# Mutating a minibinder against an FMN hydroxy acid dehydrogenase

Our target was a bacterial FMN hydroxy acid dehydrogenase domain-containing protein.

Target sequence: MAARPGPDELASIVSLHEFEAPGRARMAGPAWDYVAGGSWDEITLAENDNAWREFRFAPRVLTDIRTVDVSGSFLGRRSALPIAIAPMAVMAMAHPDAEGAVARAAAAAGIPYCASTSASTSIEGVAEAAPEADLLFQLYLTRDLEYTRSLVDRAVAAGYRAIVLTVDLPVLGYRERDRRSGFALPPMPNVEPAAGAARGRYAGLEDQRAMGLTWADLATIRSWSPLPLVLKGILAPADARLAVEHGVDGIVVSNHGARQLDRSLATAHALPDVVAAVDGRLEVWVDGGIRRGLDVAVALALGASGVLVGRPFYWALAAAGQAGVERAIAILREELELTLPLLGCASIAHLNRELFQRRHDGE

Starting minibinder: SVFSSELNPEQMYMLFQLQQDFPEAFKKLEDGEMSEEEFAEFIQEKAEENPDDEELQEYADFFTELYENQ

Every structure and binding outcome here was predicted by computer, and none was measured.

## 1. Q17F+Q20M

The first candidate carried Q17F+Q20M, and its predicted affinity sank far below that of the starting design. Both glutamines sat on the binder's first helix, where Q17 had hydrogen bonded to the backbone of target R26, and Q20 to the backbone of target A25, M27 and A28. Phenylalanine and methionine side chains cannot donate such bonds, which may be why the candidate could not be placed reliably on the target. The start remained our working design.

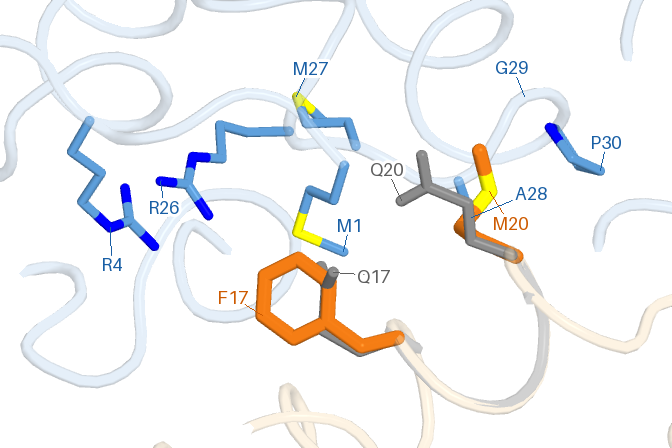
Q17F+Q20M laid onto the earlier pose near target R26, M27 and A28, with old side chains in gray, new ones in orange and target residues in blue. Here and below, any dashes link polar atoms that lie close in one sampled model; some don't hold up in repeat predictions, and the text doesn't count them.

## 2. P9L+Y13F

Next to the working design, the P9L+Y13F candidate was predicted to bind far worse, and it was dropped. Binder P9 had rested against target A98 and T121, while binder Y13 had lain against target A94, H95 and P96 and hydrogen bonded to R4. No dependable binding mode emerged, so the bulkier leucine, the missing hydroxyl or both could have been responsible.

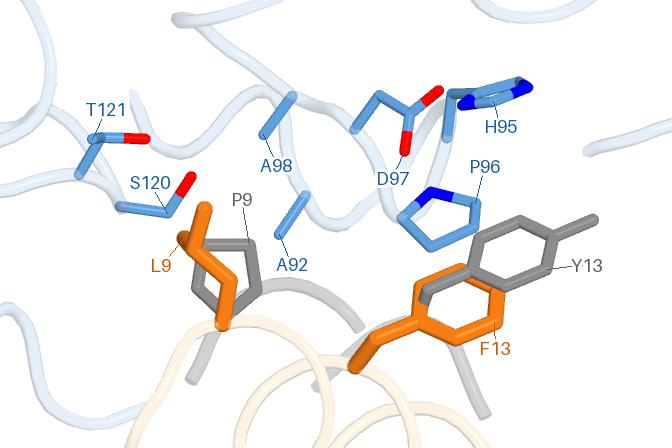
P9L+Y13F beside target H95, P96, A98 and T121.

## 3. S5L+E6Q

Of the working design and the S5L+E6Q candidate, the better predicted binder was the candidate, by a wide margin. Neither of these binder loop positions had been in lasting contact with the target. Now L5 grazed target P187, and Q6 leaned on that proline and hydrogen bonded to its backbone.

Further along, binder D21 reached target M1, and binder Q20 gained contact with target R26 while losing its bonds to M27 and A28. A new foothold for the loop plausibly helped, although we cannot divide the credit. Both mutations were carried forward.

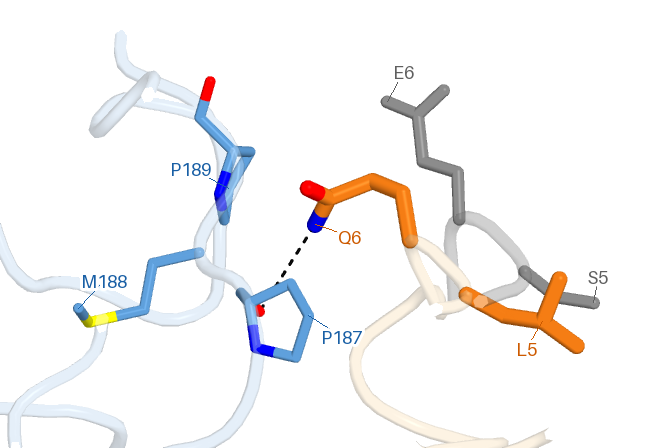
S5L+E6Q beside target P187, M188 and P189.

## 4. E10D+M12Q

Then came E10D+M12Q. The predicted verdict: a large loss. On the first helix, E10 had touched target P96, and M12 had nestled against target A92 and S120. One mutation shortened a side chain and the other made a greasy one polar. Either might have loosened that packing, but the candidate gave no trustworthy pose to inspect, and we kept neither.

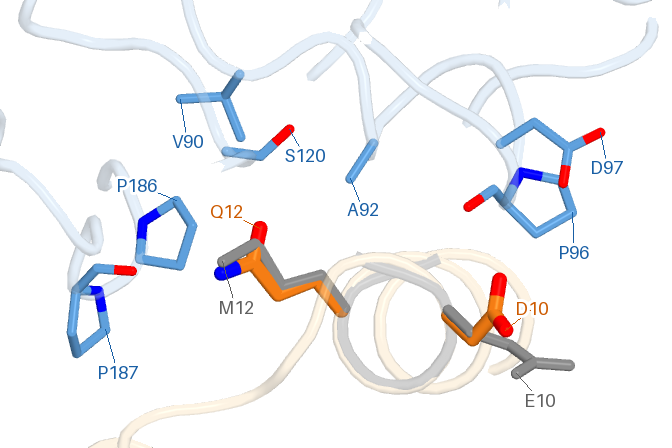
E10D+M12Q laid onto the earlier pose, near target A92, P96 and S120.

## 5. Q19N+Y59R

With Q19N+Y59R, the computed affinity fell below that of the working design, which stayed in place. Binder Q19 had spanned target A28 and P30, whereas the shorter asparagine reached only A28. On the fourth helix, arginine gave up the contact that Y59 had made with target M1. Binder Q20 and D21 also slipped away from target R26 and M1, respectively, so several small losses may have added up.

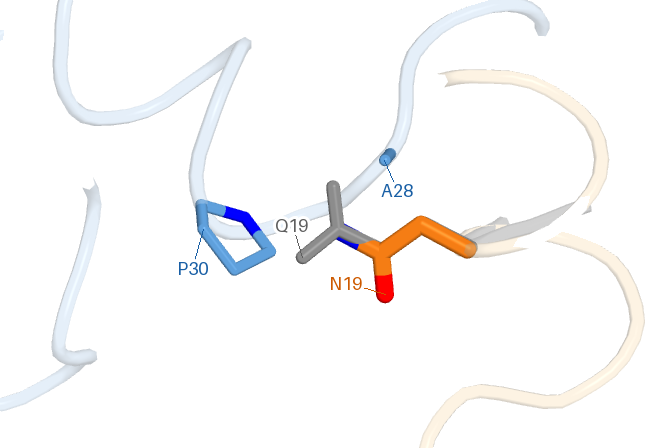
Q19N beside target A28 and P30.

## 6. Q6I+D21F

Compared with the working design, the Q6I+D21F candidate was expected to bind better. Yet I6 gave up the hydrogen bond to target P187 and only brushed P187 and P189, while binder F21 met target M1 just as the aspartate had. Hydrophobic side chains may have suited those nonpolar neighbours, but the contacts did not really explain the gain. This became the working design.

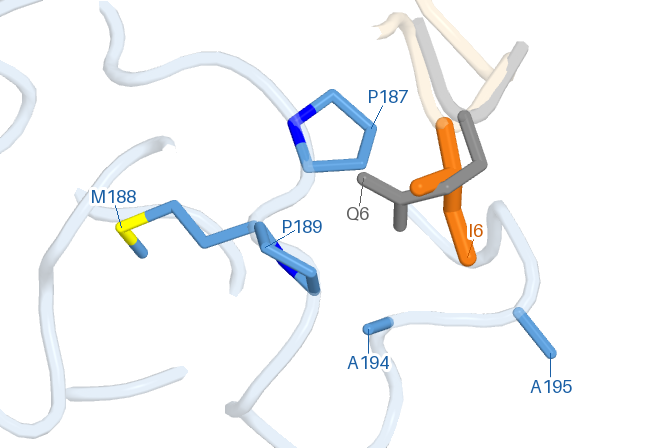
Q6I near target P187, M188 and P189.

## 7. Q19D+Q20P

Between the working design and Q19D+Q20P, the predictions strongly preferred the working design. Binder Q19 had lain against target A28 and P30, and binder Q20 had run along target R26 to A28 and bonded to the backbone of A25. The candidate found no convincing position. Proline has no backbone amide hydrogen and may have distorted the helix, though the short, charged aspartate could also have hurt.

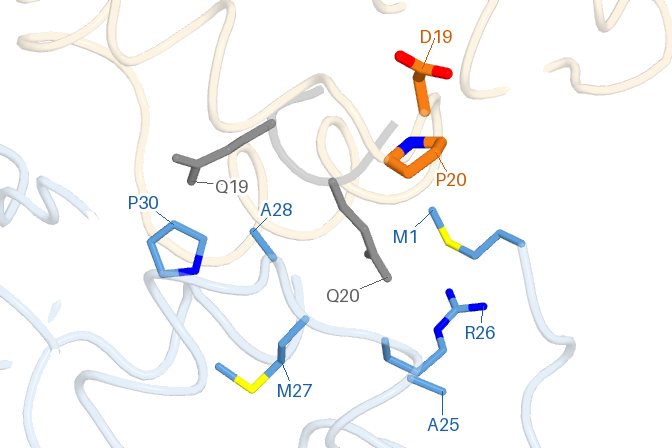
Q19D+Q20P laid onto the earlier pose, near target A25, R26, A28 and P30.

## 8. Y13F+F16I

Next was Y13F+F16I. The computed verdict: a heavy loss, so the working design stood. Binder F13 kept the ring's contacts with target A92, A94, H95 and P96, but without the hydroxyl it lost the hydrogen bonds to R4 and R26. Binder F16 had filled a hydrophobic patch formed by target A31, M93, F183 and P186, of which isoleucine reached only M93.

The effects spread along the helix. Binder Q19 left target A28 and P30, and binder Q20 switched its backbone bond from target A25 to G29. Either mutation could have unseated the helix.

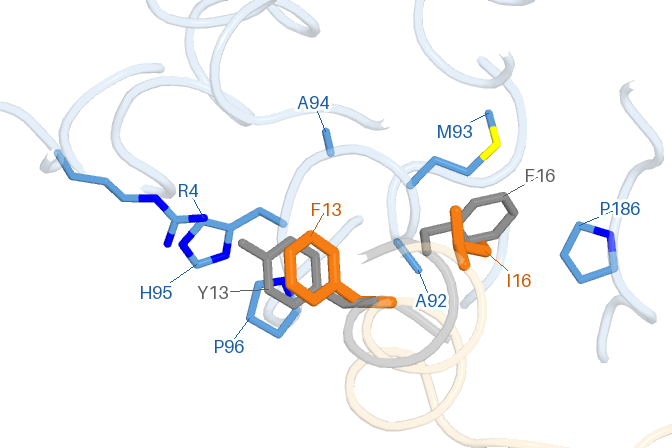
Y13F+F16I among target R4, M93, H95, P96 and P186.

## 9. Q19L+Q20Y

The modelled affinity of Q19L+Q20Y stayed about level with the working design. Binder L19 retained target A28 and P30, and binder Y20 preserved the glutamine's contacts, including the bond to target A25, while adding M1. Elsewhere, binder I6 settled against target P189, but target R26 lost both its hydrogen bond from binder Q17 and its salt bridge with binder E55. Gains and losses seemed to cancel, and the mutations were not kept.

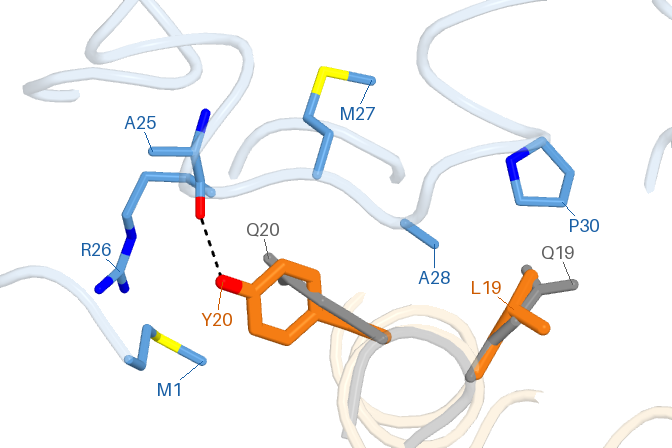
Q19L+Q20Y beside target M1, A25, A28 and P30.

## 10. I6V+E10F

Set beside the working design, the I6V+E10F candidate was predicted to bind much more weakly, and it was set aside. Binder I6 had only skimmed target P187 and P189, while binder E10 had sat against target P96. A bulky ring there may have crowded the interface, but the pose was too uncertain to check, and the valine could not be ruled out.

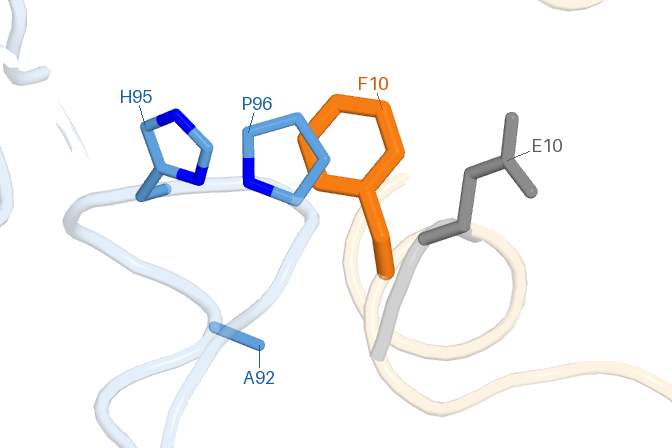
E10F near target A92, H95 and P96.

## 11. L5I+Q20P

Of the working design and L5I+Q20P, the stronger binder in the predictions was the working design, by far. Binder I5 grazed target P187 much as leucine had. Binder P20, however, lost the bond to target A25 and the contacts with R26 and M27, keeping only A28. Closer packing of binder I6 on target P187 to P189 did not compensate. Proline at position 20 had now fared badly with two different partners, making it the likelier cause.

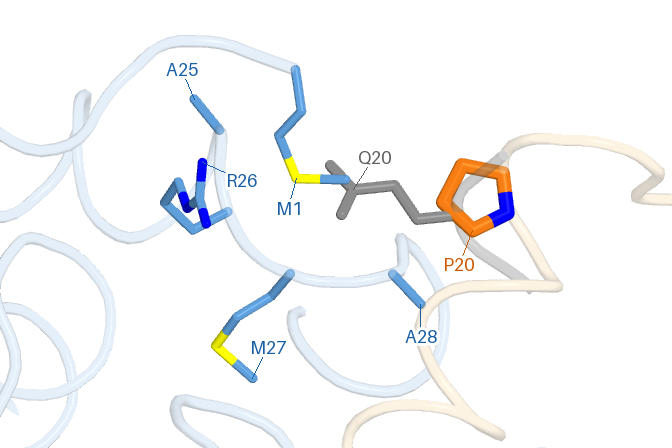
Q20P beside target A25, R26, M27 and A28.

## 12. I6L+F16I

We came to I6L+F16I. The predicted verdict: a large loss, with neither mutation retained. Binder L6 actually lay more fully against target P187, M188 and P189, but I16 again held only M93 of the target's hydrophobic patch. Binder Y13 lost its bond to target R26 and binder Q19 left target A28 and P30, although binder Q20 gained a backbone bond to target G29.

Notice how closely this echoed the earlier F16I candidate. The repetition suggested that a smaller, branched side chain could not stand in for the ring.

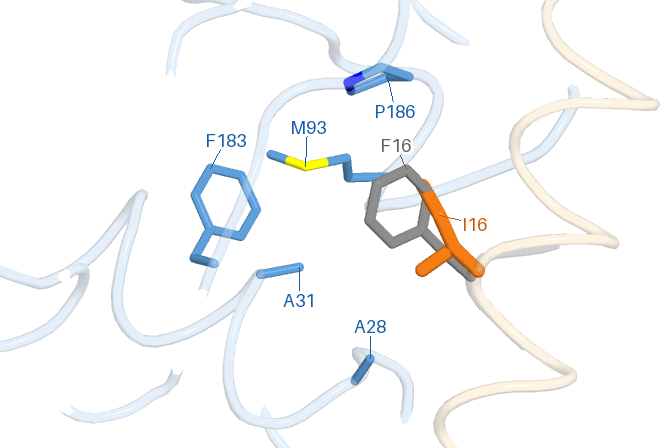
F16I among target A31, M93, F183 and P186.

## 13. Q17M+Q20R

For Q17M+Q20R, the expected affinity remained roughly that of the working design, which we kept. Binder M17 gave up the contact with target M1 and the backbone bond to R26, and made only glancing contact with R26 and M93. The salt bridge from binder E55 also disappeared. Binder R20 maintained the glutamine's contacts with target A25 to A28 and reached M1, perhaps offsetting those losses.

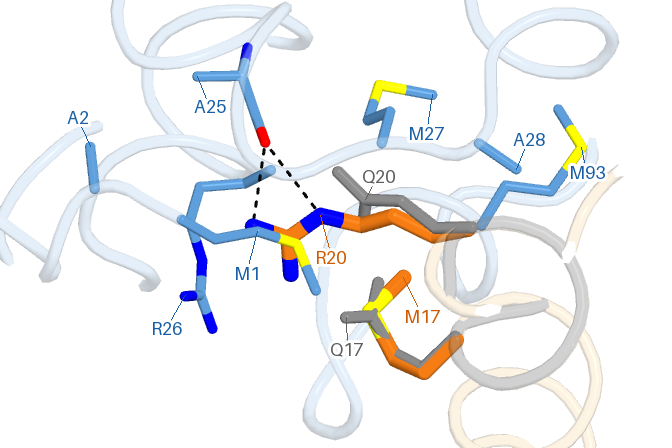
Q17M+Q20R near target M1, A25, R26 and M93.

## 14. Q20K+F21D

Next to the working design, the Q20K+F21D candidate was predicted to bind better. Binder K20 still lay along target R26, M27 and A28, though without the bond to A25. Binder position 21 returned to its original aspartate and let go of target M1.

The contacts alone did not account for this. Lysine's positive charge may have suited the backbone carbonyls near the end of a target helix, but it was never tested by itself. Both mutations entered the working design.

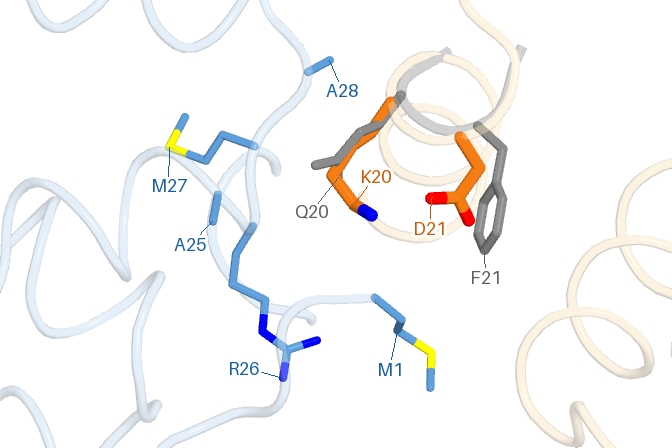
Q20K+F21D beside target M1, R26, M27 and A28.

## 15. P9I+K20L

Between the working design and P9I+K20L, the better predicted binder was the working design, by a long way. Binder P9 had fitted against target A98 and T121, and binder K20 along target R26 to A28, but the candidate could not be positioned with any certainty. Isoleucine may have fitted poorly in place of the compact proline, or leucine may have lacked the reach and polar tip of lysine.

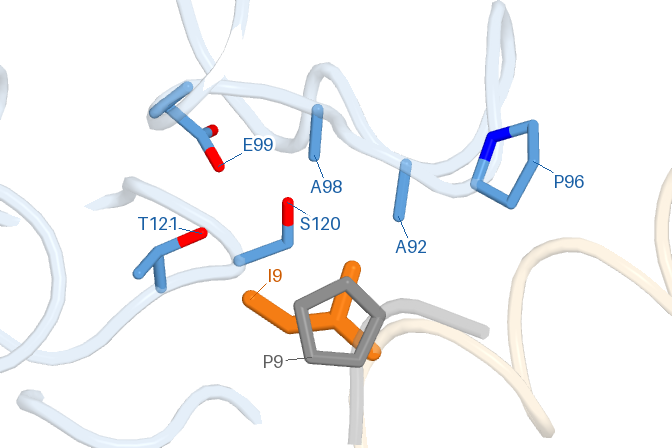
P9I laid onto the earlier pose, near target A98, S120 and T121.

## What the target wanted

The best design overall was candidate 14, which differed from the start by S5L+E6I+Q20K and was predicted to bind far better, with a confidently modelled interface.

Final sequence: SVFSLILNPEQMYMLFQLQKDFPEAFKKLEDGEMSEEEFAEFIQEKAEENPDDEELQEYADFFTELYENQ

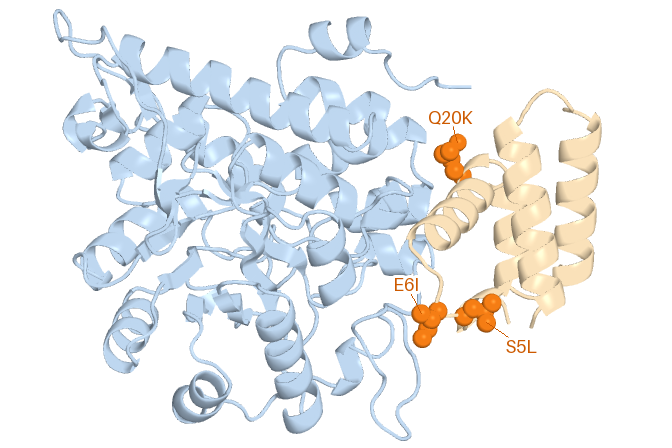
The final complex, with the target in pale blue, the binder in pale orange and the side chains of S5L+E6I+Q20K as orange spheres.

So what did the predictions favor? The binder's first helix carried the interface. The clearest preference was for phenylalanine over isoleucine at position 16, against target A31, M93 and P186. The better designs also kept Y13, with its ring on target H95 and P96 and its hydroxyl bonded to R4. Around these sat a compact P9, a glutamate at 10 and a hydrophobic M12, although each was only ever changed alongside another mutation.

At binder position 20, facing target R26 to A28, the predictions favored a long side chain with a polar or positive tip. Lysine appeared in the best design, and glutamine, arginine and tyrosine were tolerated. In the loop near target P187, they favored leucine at 5 together with an uncharged residue at 6. Position 17 accepted methionine and position 19 leucine in the pairs tried, while position 21 showed no consistent preference.

The changes to avoid, on this paired evidence, were replacing P9, removing the Y13 hydroxyl, shrinking F16, shortening Q19, and putting proline or a purely hydrophobic side chain at position 20. Extra packing from the loop did not make up for lost contacts along the helix.